# Recognition of a Helical Surface on a LysR Family Regulator

The surface covered by this binder is mostly helical: a greasy stretch of side chains interrupted by a few charged ones. It belongs to a LysR family transcriptional regulator from Actinomycetes, and the sequence below may be only one domain of it. In this document, structures and binding effects alike are computed, not measured.

Target: MEIRTIRYFLKVVDTGSVSAASYALHVAEPSLSRQIRQLESFLGCELFVRHRGRLHISPAGVRLRPVARDLVTRHDQAVALMRTLPERSEPA

The binder is an 84-residue helical miniprotein.

Starting binder: SEAAERRRELARAFLSLLEEADRDGDEGFNEAIREIAEHFFSALREAEEAGGGENDEELDPLLPLTYFVLREIVELRRRAREAA

The predicted pose of the binder on its target:
């Protein structure tokens, strides 16, 4: 599981479908679907359910959405800070 | 219970990562880590208040999610130090 797995989850939530999310992310649908299943396996719960062939966010997915968004923001802040630090700022 | 045991193990691992993350940390890193820690301990506190009873048969997925992100940030910093 990677940080991009969380981003993929958020994109599917925001666009409402795997197809729209895969287009927006420029990734193949099978790859996006695989990353979502990996996230669900890691968490031990389903984040989406199918109803009449359509994908819907699960109650767990609804609860995770705001936290997942904040966590990605905090990770991106940490990455940005590293880009502004001097190379080899520590002694020896 | 098994869920309570798993929560305690995850809390210990999270605290270990926090100790590593706070060592020689920058203010910006400390802020990001503090916010992540708030999510983790809020979820942990809610699970404990629900009372390690029948309502708590599985681990709250927020706990492994927040742990994963903290670990990624700590590893990101560790690799930056090693590359320096």
């Amino acid at each position: 599981m990677e940080i991009r797995t969380i981003r993929y989850f958020l994109k599917v939530v925001d666009t409402g479908s795997v197809s729209a999310a895969s287009y927006a992310l420029h990734v193949a649908e099978p790859s996006l679907s695989r990353q979502i299943r990996q996230l669900e396996s890691f968490l031990g719960c389903e984040l989406f359910v199918r109803h009449r062939g359509r994908l819907h966010i699960s109650p767990a997915g609804v609860r995770l959405r705001p936290v997942a968004r904040d966590l990605v923001t905090r990770h991106d802040q940490a990455v940005a800070l590293m880009r502004t630090l001097p190379e080899r700022s520590e002694p020896a | 219970s098994e869920a309570a045991e798993r929560r305690r193990e995850l809390a210990r691992a999270f605290l270990s990562l926090l100790e590593e993350a706070d060592r020689d940390g920058d203010e910006g890193f400390n802020e990001a880590i503090r916010e992540i820690a708030e999510h983790f301990f809020s979820a942990l506190r809610e699970a404990e208040e629900a009372g390690g009873g029948e309502n708590d048969e599985e681990l709250d997925p927020l706990l492994p999610l927040t742990y994963f992100v903290l670990r990624e940030i700590v590893e990101l910093r560790r690799r930056a130090r090693e590359a320096a």

On the target, Ile3, Ile6, Phe42, Leu43, Leu64, Val67, Leu71 and Ala78 supply most of the greasy surface, while Arg63, Asp70, Arg74 and His75 add charge and polarity. The binder meets them with helices 2 and 3. From helix 3, Phe68 reaches the target's Ile3, Ile6 and Phe42, and Leu65 touches Leu64 and Leu71. From helix 2, His39 hydrogen-bonds to the target's Asp70. In the loop before helix 3, Asp60 forms a salt bridge with Arg63.

Each step below starts from the incumbent, the best design so far. The heading names the mutation, so the reader can guess its effect before reading on.

## 1. P61A

The P61A variant is built from the starting design. Toward the target, it is predicted to be the weaker binder, so the incumbent stays. Pro61 opens helix 3 and touches the target's Leu43, Cys45 and Leu64; Ala61 keeps only Leu64. The neighboring Asp60 also loses its salt bridge with Arg63, although Glu57 and Glu58 pick up new contacts. A likely reason is that the smaller alanine offers less nonpolar surface to this greasy patch.

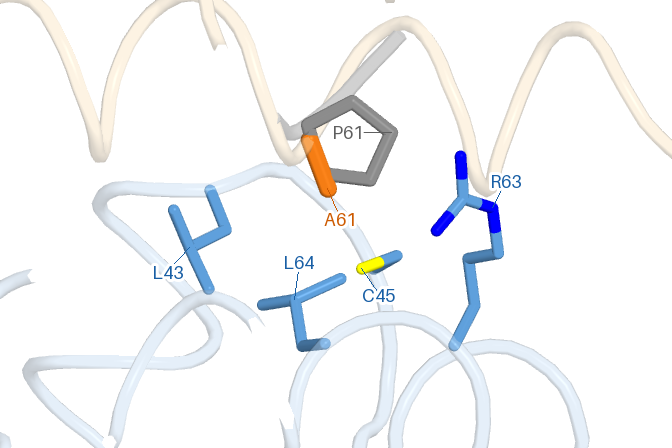
P61A beside the target's Leu43, Cys45, Arg63 and Leu64, with the old side chain in gray, the new one in orange and the target's residues in blue. Throughout, dashed lines are the polar contacts of just the one model drawn; the description keeps to bonds found in a majority of the models.

## 2. L62I

For L62I, the model expects binding to rise, and the variant becomes the incumbent. Residue 62 sits in the first turn of helix 3. Leu62 touches the target's Leu64 and Val67; Ile62 keeps Val67 and exchanges Leu64 for Arg63, while the binder's Leu65 gains Leu43. The two side chains are equally greasy and differ only in shape, so the gain may reflect a better fit, though the contacts alone do not prove it.

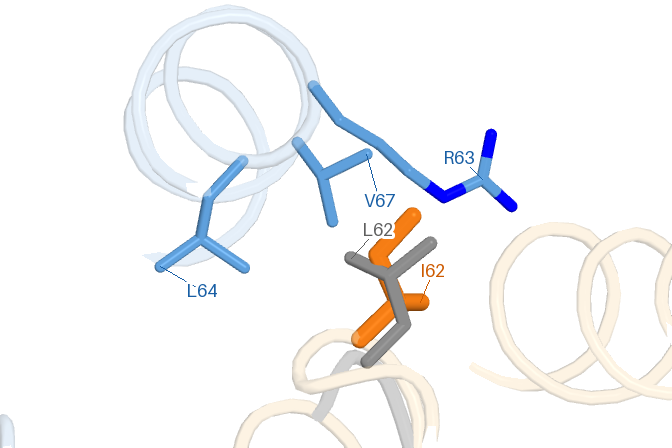
L62I beside the target's Arg63, Leu64 and Val67.

## 3. F29M/H39K/A80L

Introducing F29M/H39K/A80L is predicted to lower binding to the target, and the incumbent stays. On helix 2, Phe29 touches the target's Ala78 and Met82, but Met29 holds neither reliably. His39 touches Val67 and hydrogen-bonds to Asp70; Lys39 forms a salt bridge with Asp70 and trades Val67 for Leu71. On helix 3, residue 80 touches Met82 either way. The lost aromatic contact may outweigh the new salt bridge, but the three mutations cannot be separated.

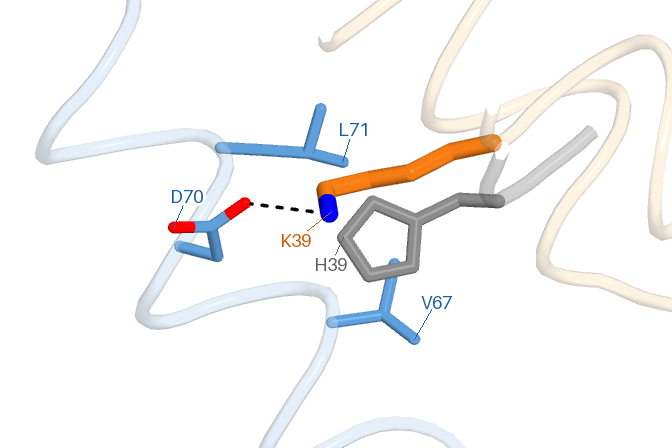
H39K beside the target's Val67, Asp70 and Leu71.

## 4. V69W

With V69W tried, binding to the target drops, per the model, and the incumbent stays. Val69, midway along helix 3, touches the target's Leu71. Trp69 reaches further, to Asp70, Leu71 and Arg74, and the binder's Glu35 gains a salt bridge with Arg74. In exchange, Ile36 loses both Leu71 and Arg74, and Leu65 loses Leu43. The indole is probably too large for this spot and crowds out its greasy neighbors.

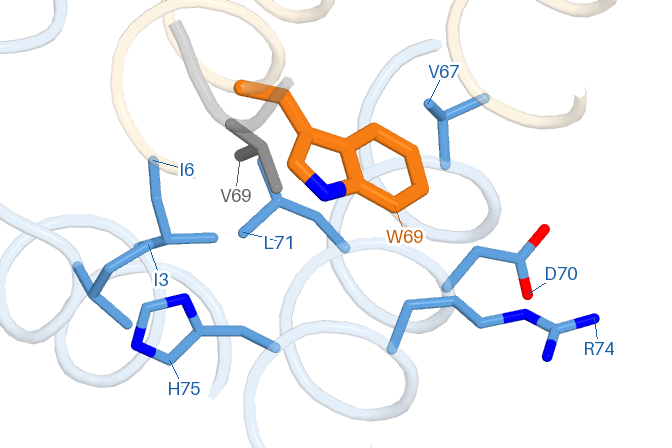
V69W among the target's Ile3, Ile6, Val67, Asp70, Leu71, Arg74 and His75.

## 5. P61K/F68L/V69A

The binder bearing P61K/F68L/V69A is predicted to stick to the target far worse than the incumbent, which stays. All three residues lie on helix 3. Before the change, Pro61 touches Leu43, Cys45 and Leu64, Phe68 spans Met1, Glu2, Ile3, Ile6 and Phe42, and Val69 meets Leu71. Afterward, the predicted placement is too uncertain for contacts to be read. A charged lysine and two smaller side chains plausibly suit a greasy surface poorly, but no single mutation can be blamed.

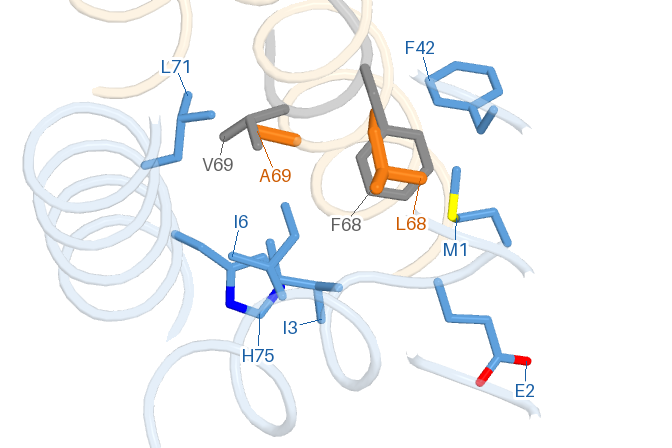
F68L and V69A near the target's Met1, Glu2, Ile3, Ile6, Phe42, Leu71 and His75.

## 6. E35G/T66A/E72D

The E35G/T66A/E72D variant is a keeper: it is predicted to bind the target better, and it becomes the incumbent. On helix 2, Glu35 lies against the target's Arg74 but near the like-charged Asp70; Gly35 leaves only a marginal contact with Arg74. On helix 3, residue 66 touches Leu71 as threonine or alanine. Glu72 touches Ile3, while Asp72 also touches and hydrogen-bonds to His75. Losing a repulsion and gaining a polar contact would both help, but the mutations arrive together and share the credit.

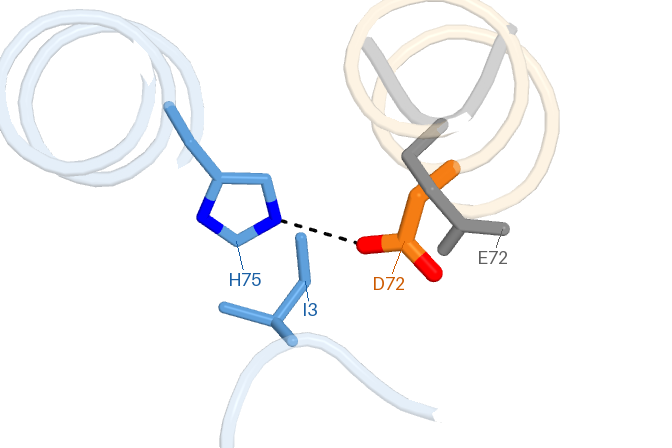
E72D beside the target's Ile3 and His75.

## 7. G35W/P64D/R77I

The G35W/P64D/R77I variant is built from the incumbent. Toward the target, it is predicted to be by far the weaker binder, and the incumbent stays. Gly35 has little contact with the target, Pro64 on helix 3 touches Phe42 and Leu43, and Arg77, further along that helix, touches Met82. The changed complex is not predicted confidently enough to show what replaces these contacts. Aspartate is a poor chemical match for Phe42 and Leu43, which may contribute, but the step does not isolate it.

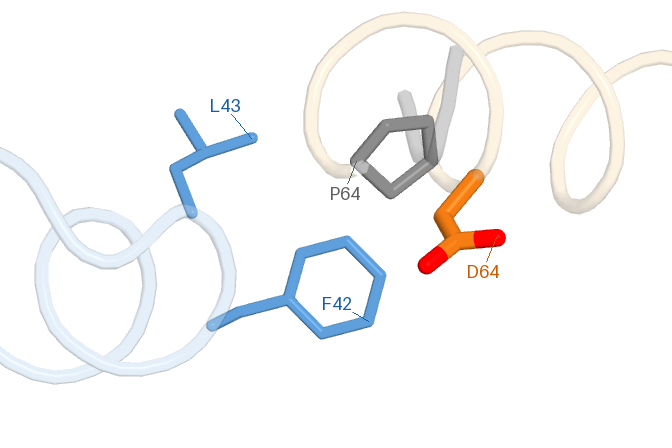
P64D beside the target's Phe42 and Leu43.

## 8. D22E/G52S/P61A

For D22E/G52S/P61A, the model expects binding to hold, with no clear difference, so the incumbent stays. Residue 22, on helix 1, and residue 52, in a loop, have no lasting contact with the target before or after. Pro61 touches Leu43, Cys45 and Leu64; Ala61 keeps only Leu43, and Asp60 again loses its salt bridge with Arg63. P61A looked costly in the starting design. Here, the new background or the accompanying mutations may compensate, and the contacts do not settle which.

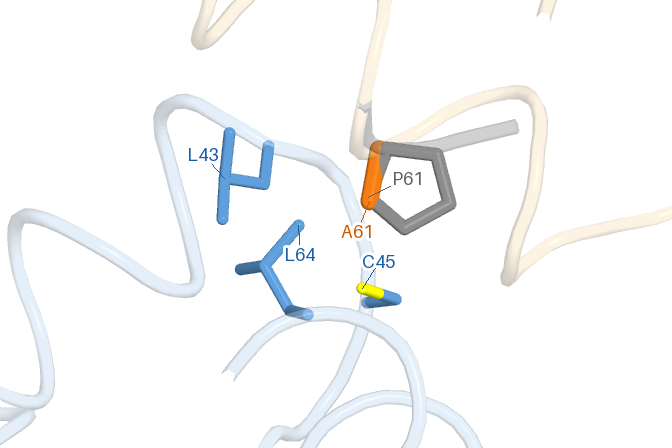
P61A beside the target's Leu43, Cys45 and Leu64.

## 9. N55D/I73V/A84Q

Introducing N55D/I73V/A84Q is predicted to leave binding to the target about the same, and the incumbent stays. Residues 55, in a loop, and 84, at the chain's end, have no lasting contact with the target in either form. On helix 3, Ile73 touches His75 and Ala78, and Val73 keeps both. Valine is only slightly smaller and just as nonpolar, which fits the result. Contacts from Glu31 and Ala32 to Arg74 disappear without a predicted cost.

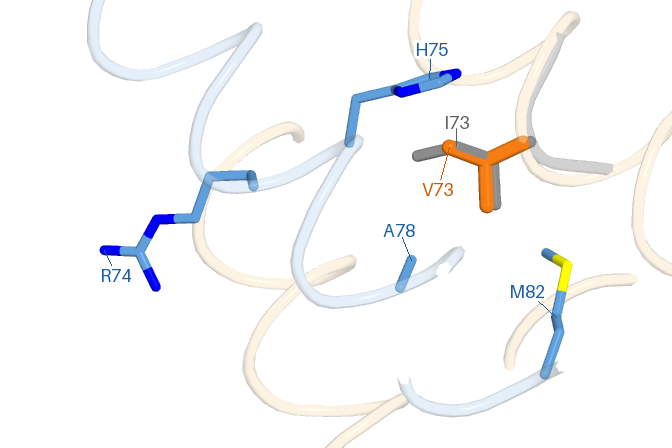
I73V near the target's Arg74, His75, Ala78 and Met82.

## 10. E58T

With E58T tried, binding to the target holds steady, per the model, and the incumbent stays. Residue 58 lies in the loop leading to helix 3. Neither Glu58 nor Thr58 has a lasting contact with the target, so exchanging a charged side chain for a small polar one probably has little to act on.

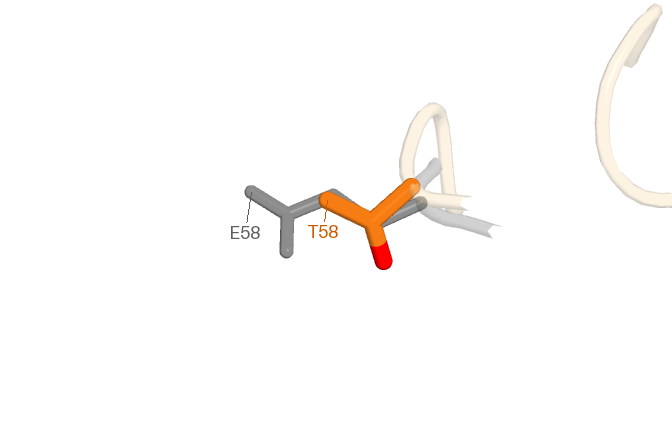
E58T in the loop before helix 3, with no target residue close enough to be drawn.

## 11. I36T

The binder bearing I36T is predicted to stick to the target worse than the incumbent, which stays. Ile36, on helix 2, touches the target's Leu71 and Arg74; Thr36 keeps only Leu71. Phe29, Leu76 and Ala80 each gain a contact, while Ala66, Val69 and Arg77 each lose one. The likeliest reason is that threonine, smaller and more polar, gives Leu71 a less greasy partner.

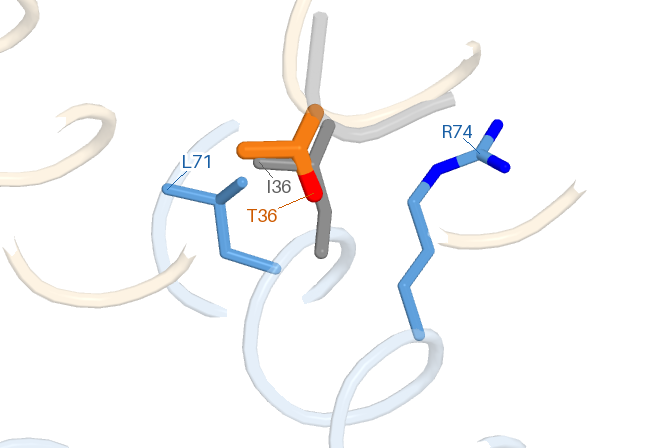
I36T beside the target's Leu71 and Arg74.

## 12. F29M/I62M/P64F

The F29M/I62M/P64F variant is one to drop: it is predicted to bind the target worse, and the incumbent stays. All three new side chains keep the old contacts: residue 29 with Ala78 and Met82, residue 62 with Arg63 and Val67, and residue 64 with Phe42 and Leu43. The losses fall nearby, where Glu46 and Asp60 give up salt bridges with Arg63 and Pro61 gives up Leu64. Losing both charge pairs may explain the drop, but no one mutation can be held responsible.

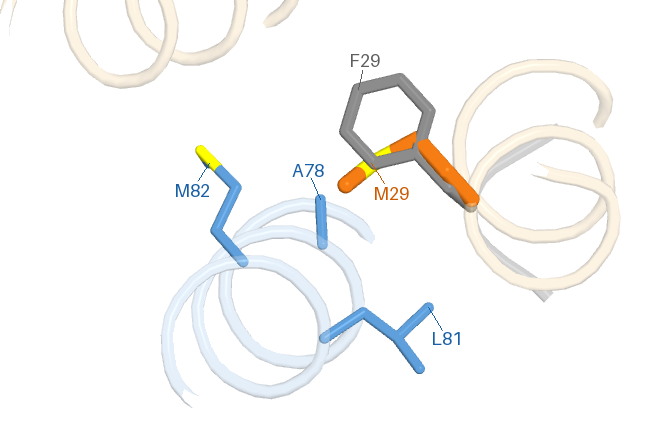
F29M beside the target's Ala78, Leu81 and Met82.

## 13. H39M/P61L/L76W

The H39M/P61L/L76W variant is built from the incumbent. Toward the target, it is predicted to be much the weaker binder, and the incumbent stays. His39 touches Val67, Asp70 and Leu71 and hydrogen-bonds to Asp70; Met39 loses Val67 and the hydrogen bond. Leu61 exchanges Cys45 for Ala60, and Trp76 adds Val79 and Arg83 to Met82. Glu46 and Asp60 both lose their salt bridges with Arg63. The lost polar and charged contacts may outweigh the added bulk, though the mutations' shares are unknown.

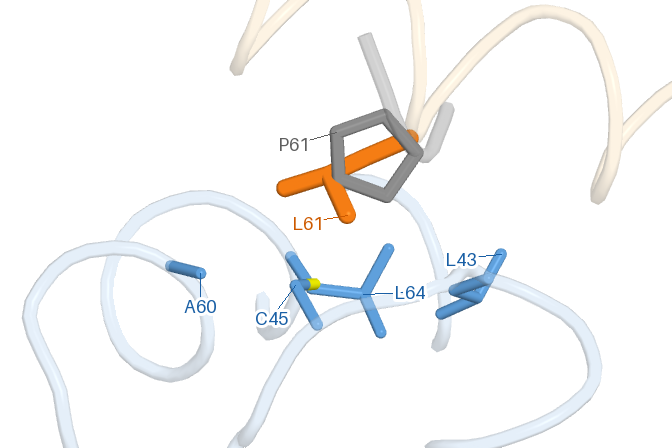
P61L beside the target's Leu43, Cys45, Ala60 and Leu64.

## 14. D72Y

For D72Y, the model expects binding to fall, and the incumbent stays. Asp72, on helix 3, touches the target's Ile3 and His75 and hydrogen-bonds to His75. Tyr72 still touches both but loses the hydrogen bond. Nearby, His39 loses Leu71 and Val69 loses His75. The larger aromatic ring apparently does not make up for the missing polar contact.

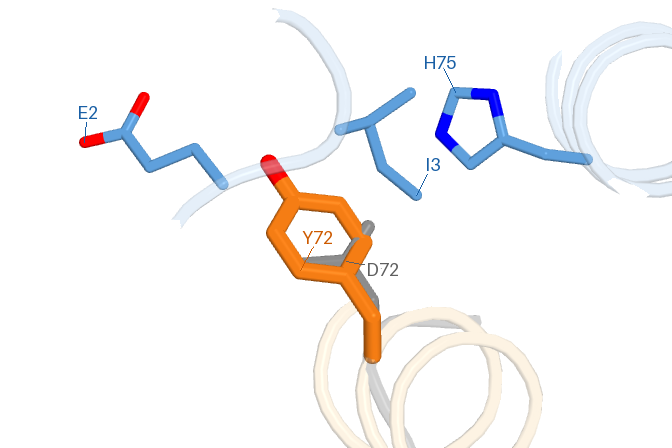
D72Y beside the target's Glu2, Ile3 and His75.

## 15. D60E/P61S/D72N

Introducing D60E/P61S/D72N is predicted to lower binding to the target, and the incumbent stays. Asp60 has a salt bridge with Arg63, but Glu60 has no lasting contact. Pro61 touches Leu43, Cys45 and Leu64; Ser61 keeps only Leu43. Asn72 retains the hydrogen bond to His75 and the contact with Ile3. A lost charge pair and a small polar residue on a greasy patch both fit the drop, but their shares cannot be divided.

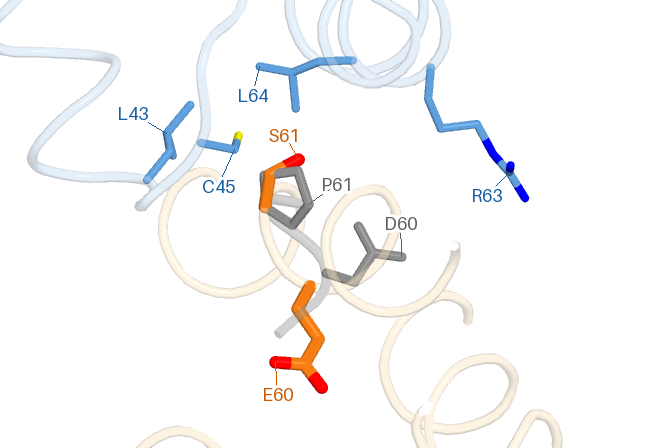
P61S and D60E beside the target's Leu43, Cys45, Arg63 and Leu64.

## 16. A32I

With A32I tried, binding to the target holds steady, per the model, and the incumbent stays. Ala32, on helix 2, touches Arg74 and Ala78. Ile32 adds Gln77 and Leu81, and its backbone hydrogen-bonds to Arg74. Meanwhile, Phe29 loses Ala78 and Met82, and Ala66 loses Leu71. The gains and losses may simply cancel.

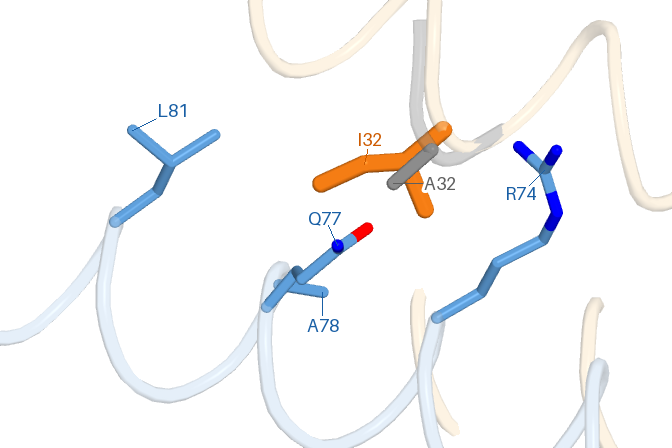
A32I beside the target's Arg74, Gln77, Ala78 and Leu81.

## The resulting design

The best design overall is the incumbent from step 6, which carries L62I and E35G/T66A/E72D. It is predicted to bind far better than the starting design.

Final binder: SEAAERRRELARAFLSLLEEADRDGDEGFNEAIRGIAEHFFSALREAEEAGGGENDEELDPILPLAYFVLRDIVELRRRAREAA

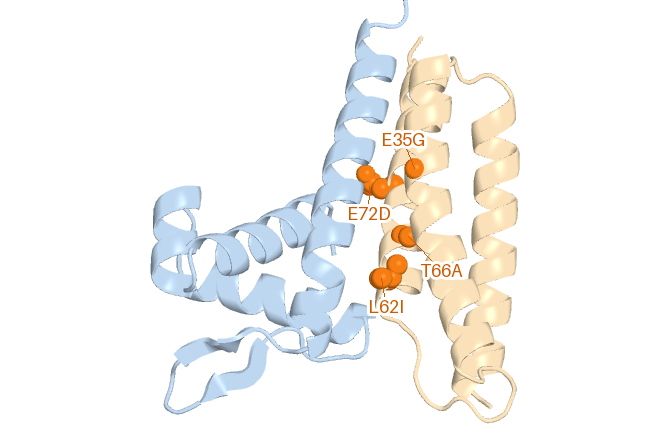
The whole final complex, with the target in pale blue, the binder in pale orange, and the side chains that differ from the start as orange spheres.

## What this target wants from a binder

The predictions favor a greasy helix 3 set against the target's nonpolar surface. Isoleucine at 62 is favored over leucine. Valine suits 69, where tryptophan alone is costly. Phe68 has the broadest contact, and its only replacement, leucine, comes in a step that fails badly, so keeping the aromatic ring is prudent rather than proven. Proline is the safer choice at 61, although alanine is tolerated in one later combination. On helix 2, position 36 favors isoleucine over threonine.

Polar groups seem to help where they have a partner. Aspartate at 72, facing His75, is favored over tyrosine; its advantage over glutamate is not isolated. His39, facing Asp70, is worth keeping, since both steps that replace it do worse, though always in company. Asp60 and Glu46 can pair with Arg63, but one combination loses the Asp60 pairing at no predicted cost.

Positions 32 and 58 tolerate the single changes tried, and 73 appears to accept valine. What to avoid is bulk that displaces neighbors, as at 69, and, more tentatively, charge facing Phe42 and Leu43 or a negative side chain at 35 near Asp70.